The binder covers a largely helical surface of a putative TIM14, a subunit of the mitochondrial inner membrane import translocase. Nonpolar side chains form a patch there, bordered by arginines, a lysine and a short serine-bearing loop. The binder is an antibody Fv with a heavy chain (HC) and a light chain (LC).

Target sequence: MKSFPTMDVNNKYYKGGFEPQMTKREACLILGISPSANKLKIKEAHKRIMLLNHPDKGGSPYLAAKINEAKDFIENNK

Starting design: VH: EVQLQQSGPELVKPGASVKVSCKASGYTFNLDFVYWVKQNHGESLEWIAYINTLIGIAFYNQKFQGKATVTLDKSSSTAFMHLNSLTSEDSAVYYCARGFFSPEFWGQGTLVTVSA VL: QAVVTQESALTTSPGETVTLTCRSSTGAITEADDVNWVQEKPDHLFSGLIGVESNRFPGVPARFSGSLTGDKAVLTITGAQTEDEAIYFCALDDDDPIVFGGGTKLTVL

All structures and binding outcomes here are computed, and none comes from an assay. Numbering is sequential along each chain and follows no antibody scheme. Binder residues carry HC or LC, and unprefixed residues belong to the target. Each round edits the template, the best design so far.

## Round 1: HC 56 and LC 32

In this binder, HC Gly56Ile + LC Ala32Asp makes little difference to predicted binding. The isoleucine reaches Tyr14, where glycine has no steady contact. LC Asp32 keeps the hydrogen bond to Lys41, which uses the binder's backbone. The pose shifts and the salt bridge from LC Asp34 to Lys41 breaks, so gains and losses may cancel. The starting design remains the template.

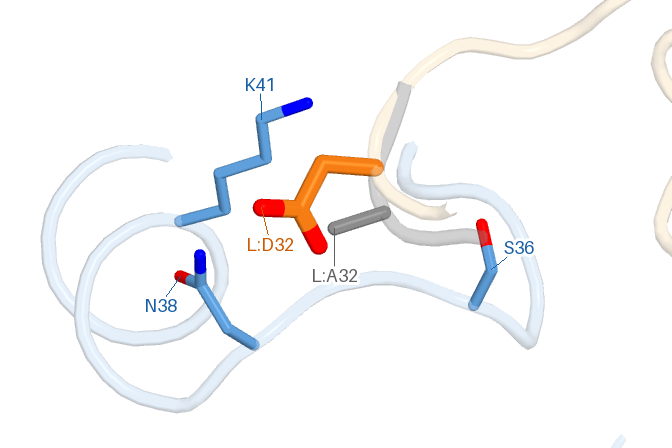
LC Ala32Asp, with the old side chain gray, the new one orange, and target Ser36, Asn38 and Lys41 blue. Throughout, dashed lines are the polar contacts of just the one model drawn; some don't hold up in repeat predictions, and the text doesn't count them.

## Round 2: HC 32 and HC 55

The HC Asp32Ile + HC Ile55Val variant shows greatly reduced predicted binding. In the template, HC Asp32 only grazes Arg25 and Leu29, while HC Ile55 in CDR-H2 nestles against Phe18, Ile49 and Leu63. Valine may be too short for that hydrophobic cluster, but the variant cannot be placed reliably and either edit could be responsible. Both are dropped.

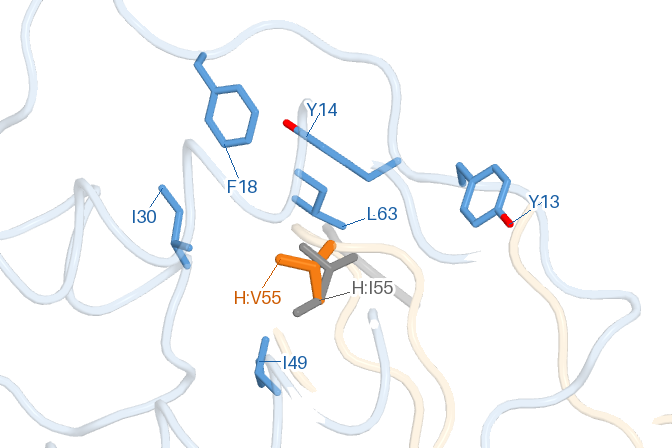
HC Ile55Val beside target Phe18, Ile30, Ile49 and Leu63.

## Round 3: HC 100 and LC 31

Relative to the template, HC Phe100Leu + LC Glu31Tyr seems to leave modelled complex formation unaffected. HC Phe100 in CDR-H3 lies across Arg25, Cys28, Leu29 and Pro35, of which the smaller leucine retains Arg25 and Leu29. LC Tyr31 gives up a backbone hydrogen bond to Ser36. The lost contacts appear dispensable in this shifted pose. The template stands.

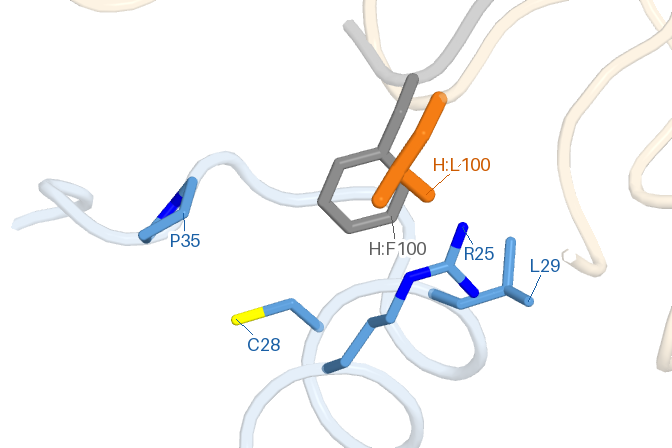
HC Phe100Leu with target Arg25, Cys28, Leu29 and Pro35.

## Round 4: HC 55 and HC 59

For HC Ile55Trp + HC Phe59Asp, predicted affinity goes down, and neither edit is kept. No trustworthy pose emerges. Tryptophan may crowd the site between Phe18, Ile49 and Leu63. Aspartate could in principle pair with Arg48, but it removes the ring that HC Phe59 rests against Arg48, Ile49 and Leu52.

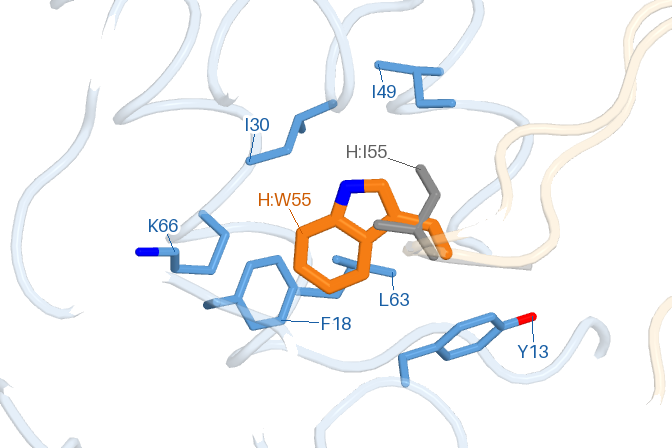
HC Ile55Trp laid onto the template's pose, near target Phe18, Ile49 and Leu63.

## Round 5: HC 33 and HC 101

Against the template, HC Phe33Ile + HC Phe101Tyr likely ties on computed binding. HC Ile33 holds Leu29 but loses Gly32. HC Phe101 covers Gly32, Ile33 and Ser34, whereas tyrosine covers Ile33 through Pro35 and hydrogen-bonds to the backbone of Cys28 and Ile33. Rearranged CDR-H2 packing may offset those new bonds. Neither edit carries forward.

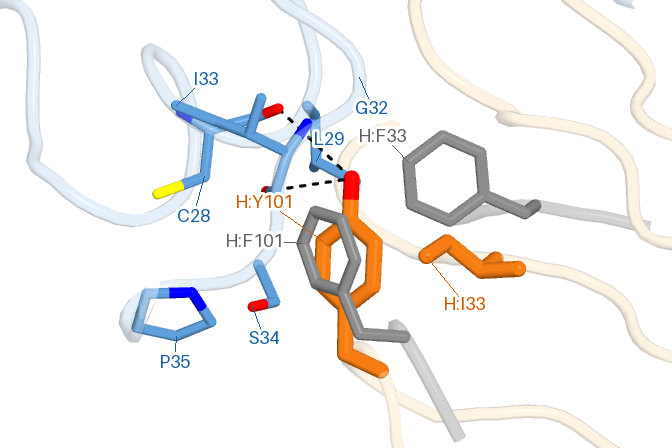
HC Phe33Ile + HC Phe101Tyr with target Cys28, Leu29 and Gly32 through Pro35.

## Round 6: HC 55 and HC 57

HC Ile55His + HC Ile57Val seems to diminish predicted affinity. Histidine brings a polar ring to a nonpolar site, and valine shortens the side chain that meets Ile49 and Leu52. Either could weaken hydrophobic packing, though there is no dependable pose to check. The template is unchanged.

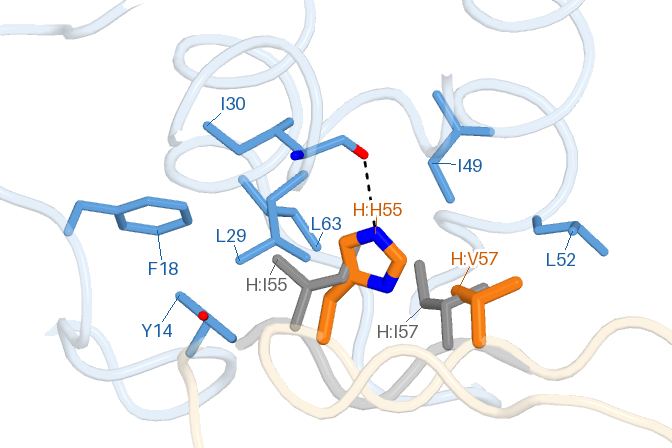
HC Ile55His + HC Ile57Val near target Phe18, Ile49, Leu52 and Leu63.

## Round 7: HC 55 and HC 101

In this binder, HC Ile55Leu + HC Phe101Tyr leaves predicted binding about the same. Leucine keeps Phe18 and trades Ile49 and Leu63 for Ile30, suggesting that an aliphatic side chain of equal size is tolerated. The tyrosine touches Ile33 and Ser34 without the hydrogen bonds of round 5, so those seem to depend on the pose. Neither edit is adopted.

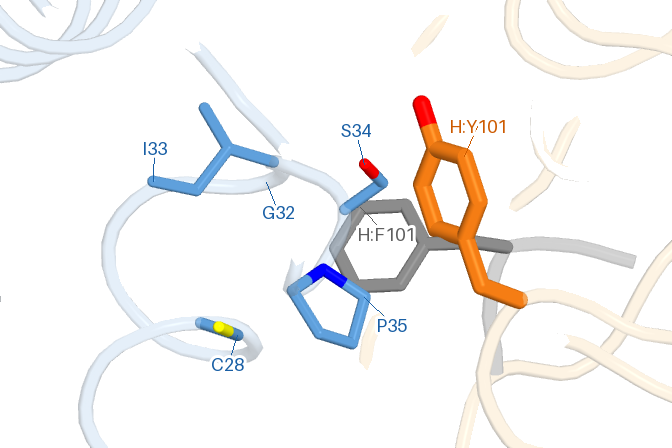
HC Phe101Tyr alongside target Gly32, Ile33, Ser34 and Pro35.

## Round 8: HC 100 and HC 101

The HC Phe100Tyr + HC Phe101Leu variant shows greatly improved predicted binding and becomes the template. HC Tyr100 leaves Cys28 and Pro35 but stays against Arg25 and Leu29, adding a hydrogen bond to the Arg25 backbone. HC Leu101 keeps Gly32 and Ile33 and exchanges Ser34 for Cys28.

As the pose shifts, LC Glu53 gains a hydrogen bond to the Ser36 backbone, and HC Ile55 moves from Ile49 to Ile30. A ring with a polar anchor, next to a smaller neighbor, plausibly seats CDR-H3 better, but the gain belongs to the pair.

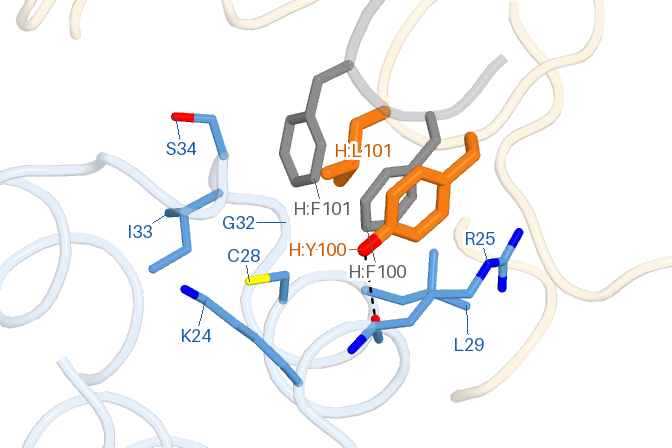
HC Phe100Tyr + HC Phe101Leu with target Arg25, Cys28, Leu29, Gly32 and Ile33.

## Round 9: HC 54 and HC 100

Relative to the new template, HC Leu54Val + HC Tyr100Phe seems to strongly disfavor modelled complex formation. Valine still meets Phe18, Leu29 and Ile30 but no longer reaches Glu26. Phenylalanine preserves the ring packing but, lacking a hydroxyl, loses the bond to Arg25. Either small deletion may be costly, and both are discarded.

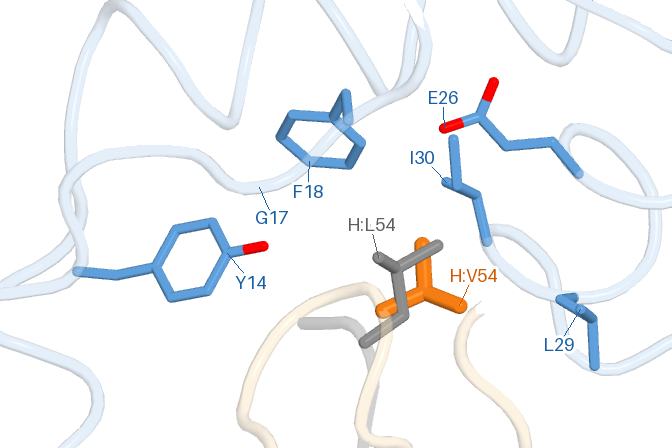
HC Leu54Val beside target Phe18, Glu26, Leu29 and Ile30.

## Round 10: HC 54 and HC 100 again

With HC Leu54Met + HC Tyr100Asp, computed affinity falls sharply, so the template stays. Methionine touches only Glu26, abandoning Phe18, Leu29 and Ile30. Aspartate forms a salt bridge with Arg25 but loses Leu29 and the backbone hydrogen bond, while LC Glu53 lets go of Ser36. The charge pair apparently cannot repay these losses.

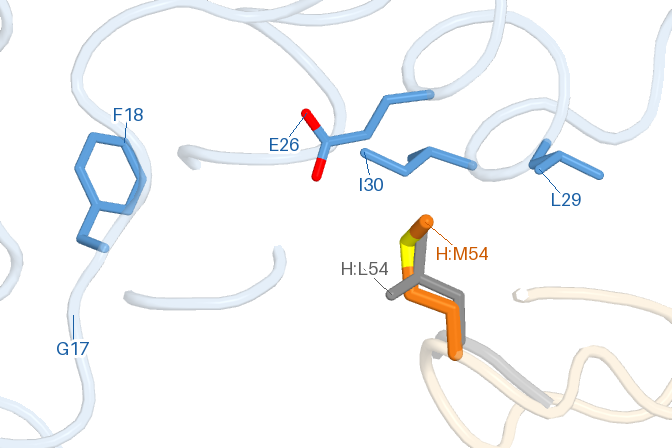
HC Leu54Met with target Phe18, Glu26, Leu29 and Ile30.

## Round 11: HC 50 and HC 100

Against the template, HC Tyr50Phe + HC Tyr100Trp likely loses on predicted binding. Tryptophan keeps the tyrosine's contacts, hydrogen bond included, and adds Pro35. Neither residue at HC 50 touches the target steadily. HC Ile55 slips off Ile30 as the pose moves, but the contacts do not clearly explain the loss. Both edits are set aside.

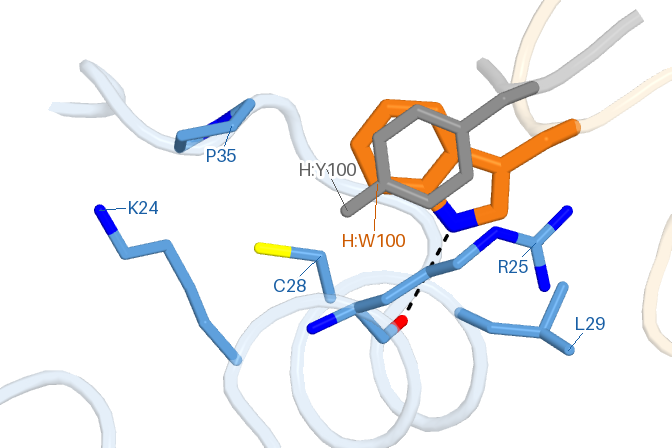
HC Tyr100Trp near target Arg25, Cys28, Leu29 and Pro35.

## Round 12: HC 59 and LC 52

HC Phe59Tyr + LC Val52Pro seems to diminish predicted affinity severely. Tyrosine meets Arg48, Ile49 and Leu52 just as phenylalanine does, and proline, like valine, only brushes Ser34. The cost may be indirect: HC Leu54 and HC Ile55 both leave Ile30, although LC Asp93 gains a salt bridge with Lys41. The template is retained.

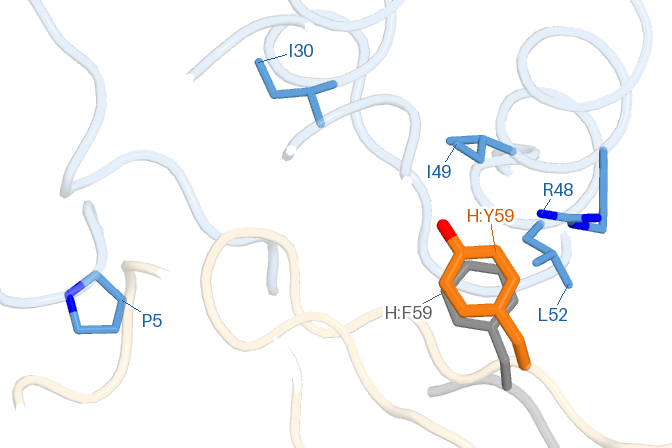
HC Phe59Tyr with target Ile30, Arg48, Ile49 and Leu52.

## Round 13: HC 59 and LC 95

In this binder, HC Phe59Tyr + LC Asp95Glu greatly reduces predicted binding and is not kept. LC Asp95 sits near the like-charged Glu44, while its replacement has no steady contact. HC Tyr59 loses Ile49, and HC Ile55 again loses Ile30. Two large losses sharing HC Phe59Tyr suggest that a hydroxyl suits this site poorly, though neither round isolates it.

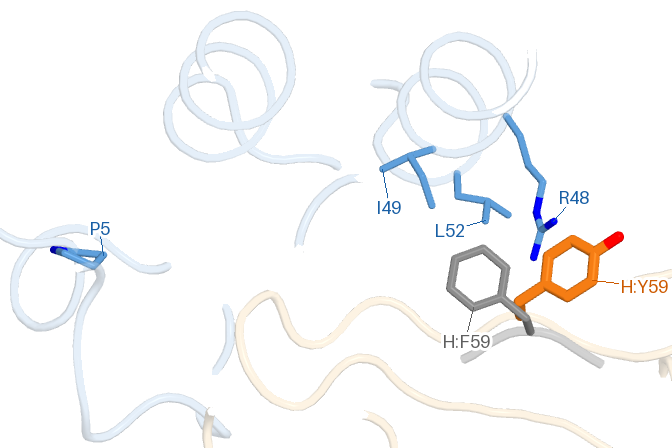
HC Phe59Tyr beside target Pro5, Arg48, Ile49 and Leu52.

## Round 14: HC 52 and HC 55

The HC Asn52Lys + HC Ile55Trp variant shows much weaker predicted binding, with no credible pose. HC Asn52 hydrogen-bonds to the Leu29 backbone, a geometry that a long, charged lysine is unlikely to reproduce. Tryptophan may also overfill the space by Phe18, Ile30 and Leu63. Both edits are dropped.

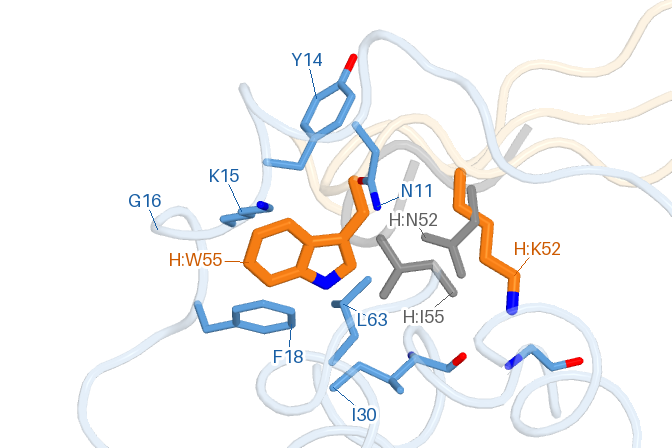
HC Asn52Lys + HC Ile55Trp laid onto the template's pose, near target Tyr14, Phe18, Ile30 and Leu63.

## Round 15: HC 29 and HC 56

Relative to the template, HC Phe29Ser + HC Gly56Ile seems to favor modelled complex formation, and both edits carry forward. HC Ile56 rests against Tyr14, which glycine hardly reaches. HC 29 has no steady target contact before or after, but nearby HC Leu31 now meets Arg25, Glu26 and Leu29, perhaps because serine lets CDR-H1 settle differently. HC Gly56Ile also reaches Tyr14 in the tie of round 1, so the gain may depend on its partner edit or the newer template.

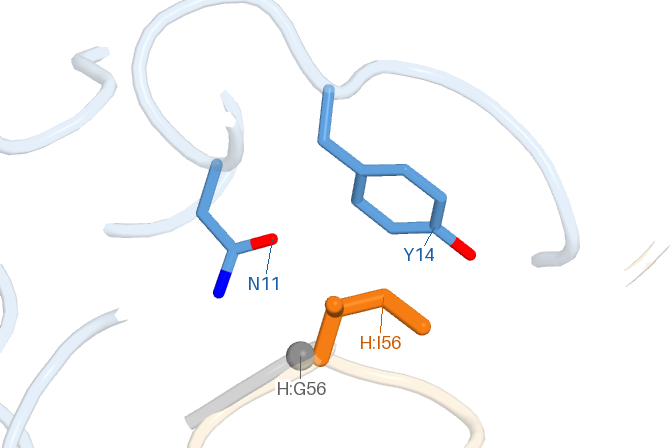
HC Gly56Ile with target Asn11 and Tyr14.

## Round 16: HC 55 and LC 52

For HC Ile55Asn + LC Val52Leu, predicted affinity drops steeply, and the template stands. Asparagine puts a polar amide where isoleucine meets Phe18, Ile30 and Leu63, and leucine enlarges a side chain already touching Ser34. Lost hydrophobic packing would fit the other HC 55 variants, but without a reliable pose the cause is uncertain.

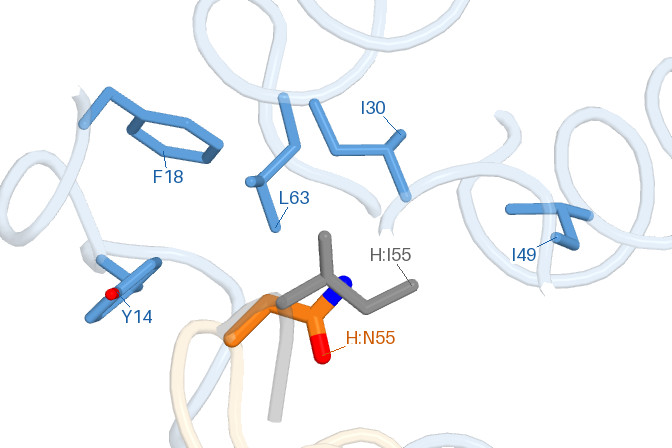
HC Ile55Asn laid onto the template's pose, beside target Phe18, Ile30 and Leu63.

## The resulting design

The best design is that of round 15, carrying HC Phe29Ser + HC Gly56Ile + HC Phe100Tyr + HC Phe101Leu. Its predicted binding is far better than that of the starting design, and its interface is modelled with moderate confidence.

Final design: VH: EVQLQQSGPELVKPGASVKVSCKASGYTSNLDFVYWVKQNHGESLEWIAYINTLIIIAFYNQKFQGKATVTLDKSSSTAFMHLNSLTSEDSAVYYCARGYLSPEFWGQGTLVTVSA VL: QAVVTQESALTTSPGETVTLTCRSSTGAITEADDVNWVQEKPDHLFSGLIGVESNRFPGVPARFSGSLTGDKAVLTITGAQTEDEAIYFCALDDDDPIVFGGGTKLTVL

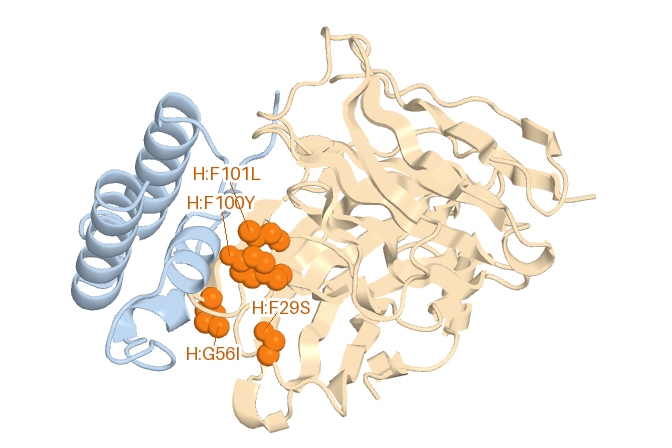
The final complex, with the target pale blue, the binder pale orange and the side chains that differ from the start as orange spheres.

## What the target wants

The predictions favor a hydrophobic CDR-H2: HC Leu54 over Phe18, Leu29 and Ile30, an isoleucine-sized aliphatic residue at HC 55 against Phe18, Ile30 and Leu63, and HC Phe59 against Arg48, Ile49 and Leu52. HC Ile56 extends this surface to Tyr14 and is favored together with HC Ser29. In CDR-H3, they favor HC Tyr100, which both packs and hydrogen-bonds at Arg25, paired with HC Leu101 by Gly32 and Ile33.

Polar contacts complete the modelled interface, from HC Asn52 to the Leu29 backbone, LC Asp34 to Ser34 and Lys41, and LC Glu53 to Ser36, though their separate contributions are untested.

Because every edit is tried in a pair, the cautions are inferences. The predictions argue against smaller, polar or bulky residues at HC 55, valine or methionine at HC 54, tyrosine or aspartate at HC 59, and replacing HC Tyr100 once HC Leu101 is in place. They also discourage trading nonpolar packing around Leu29 and Ile30 for a new salt bridge.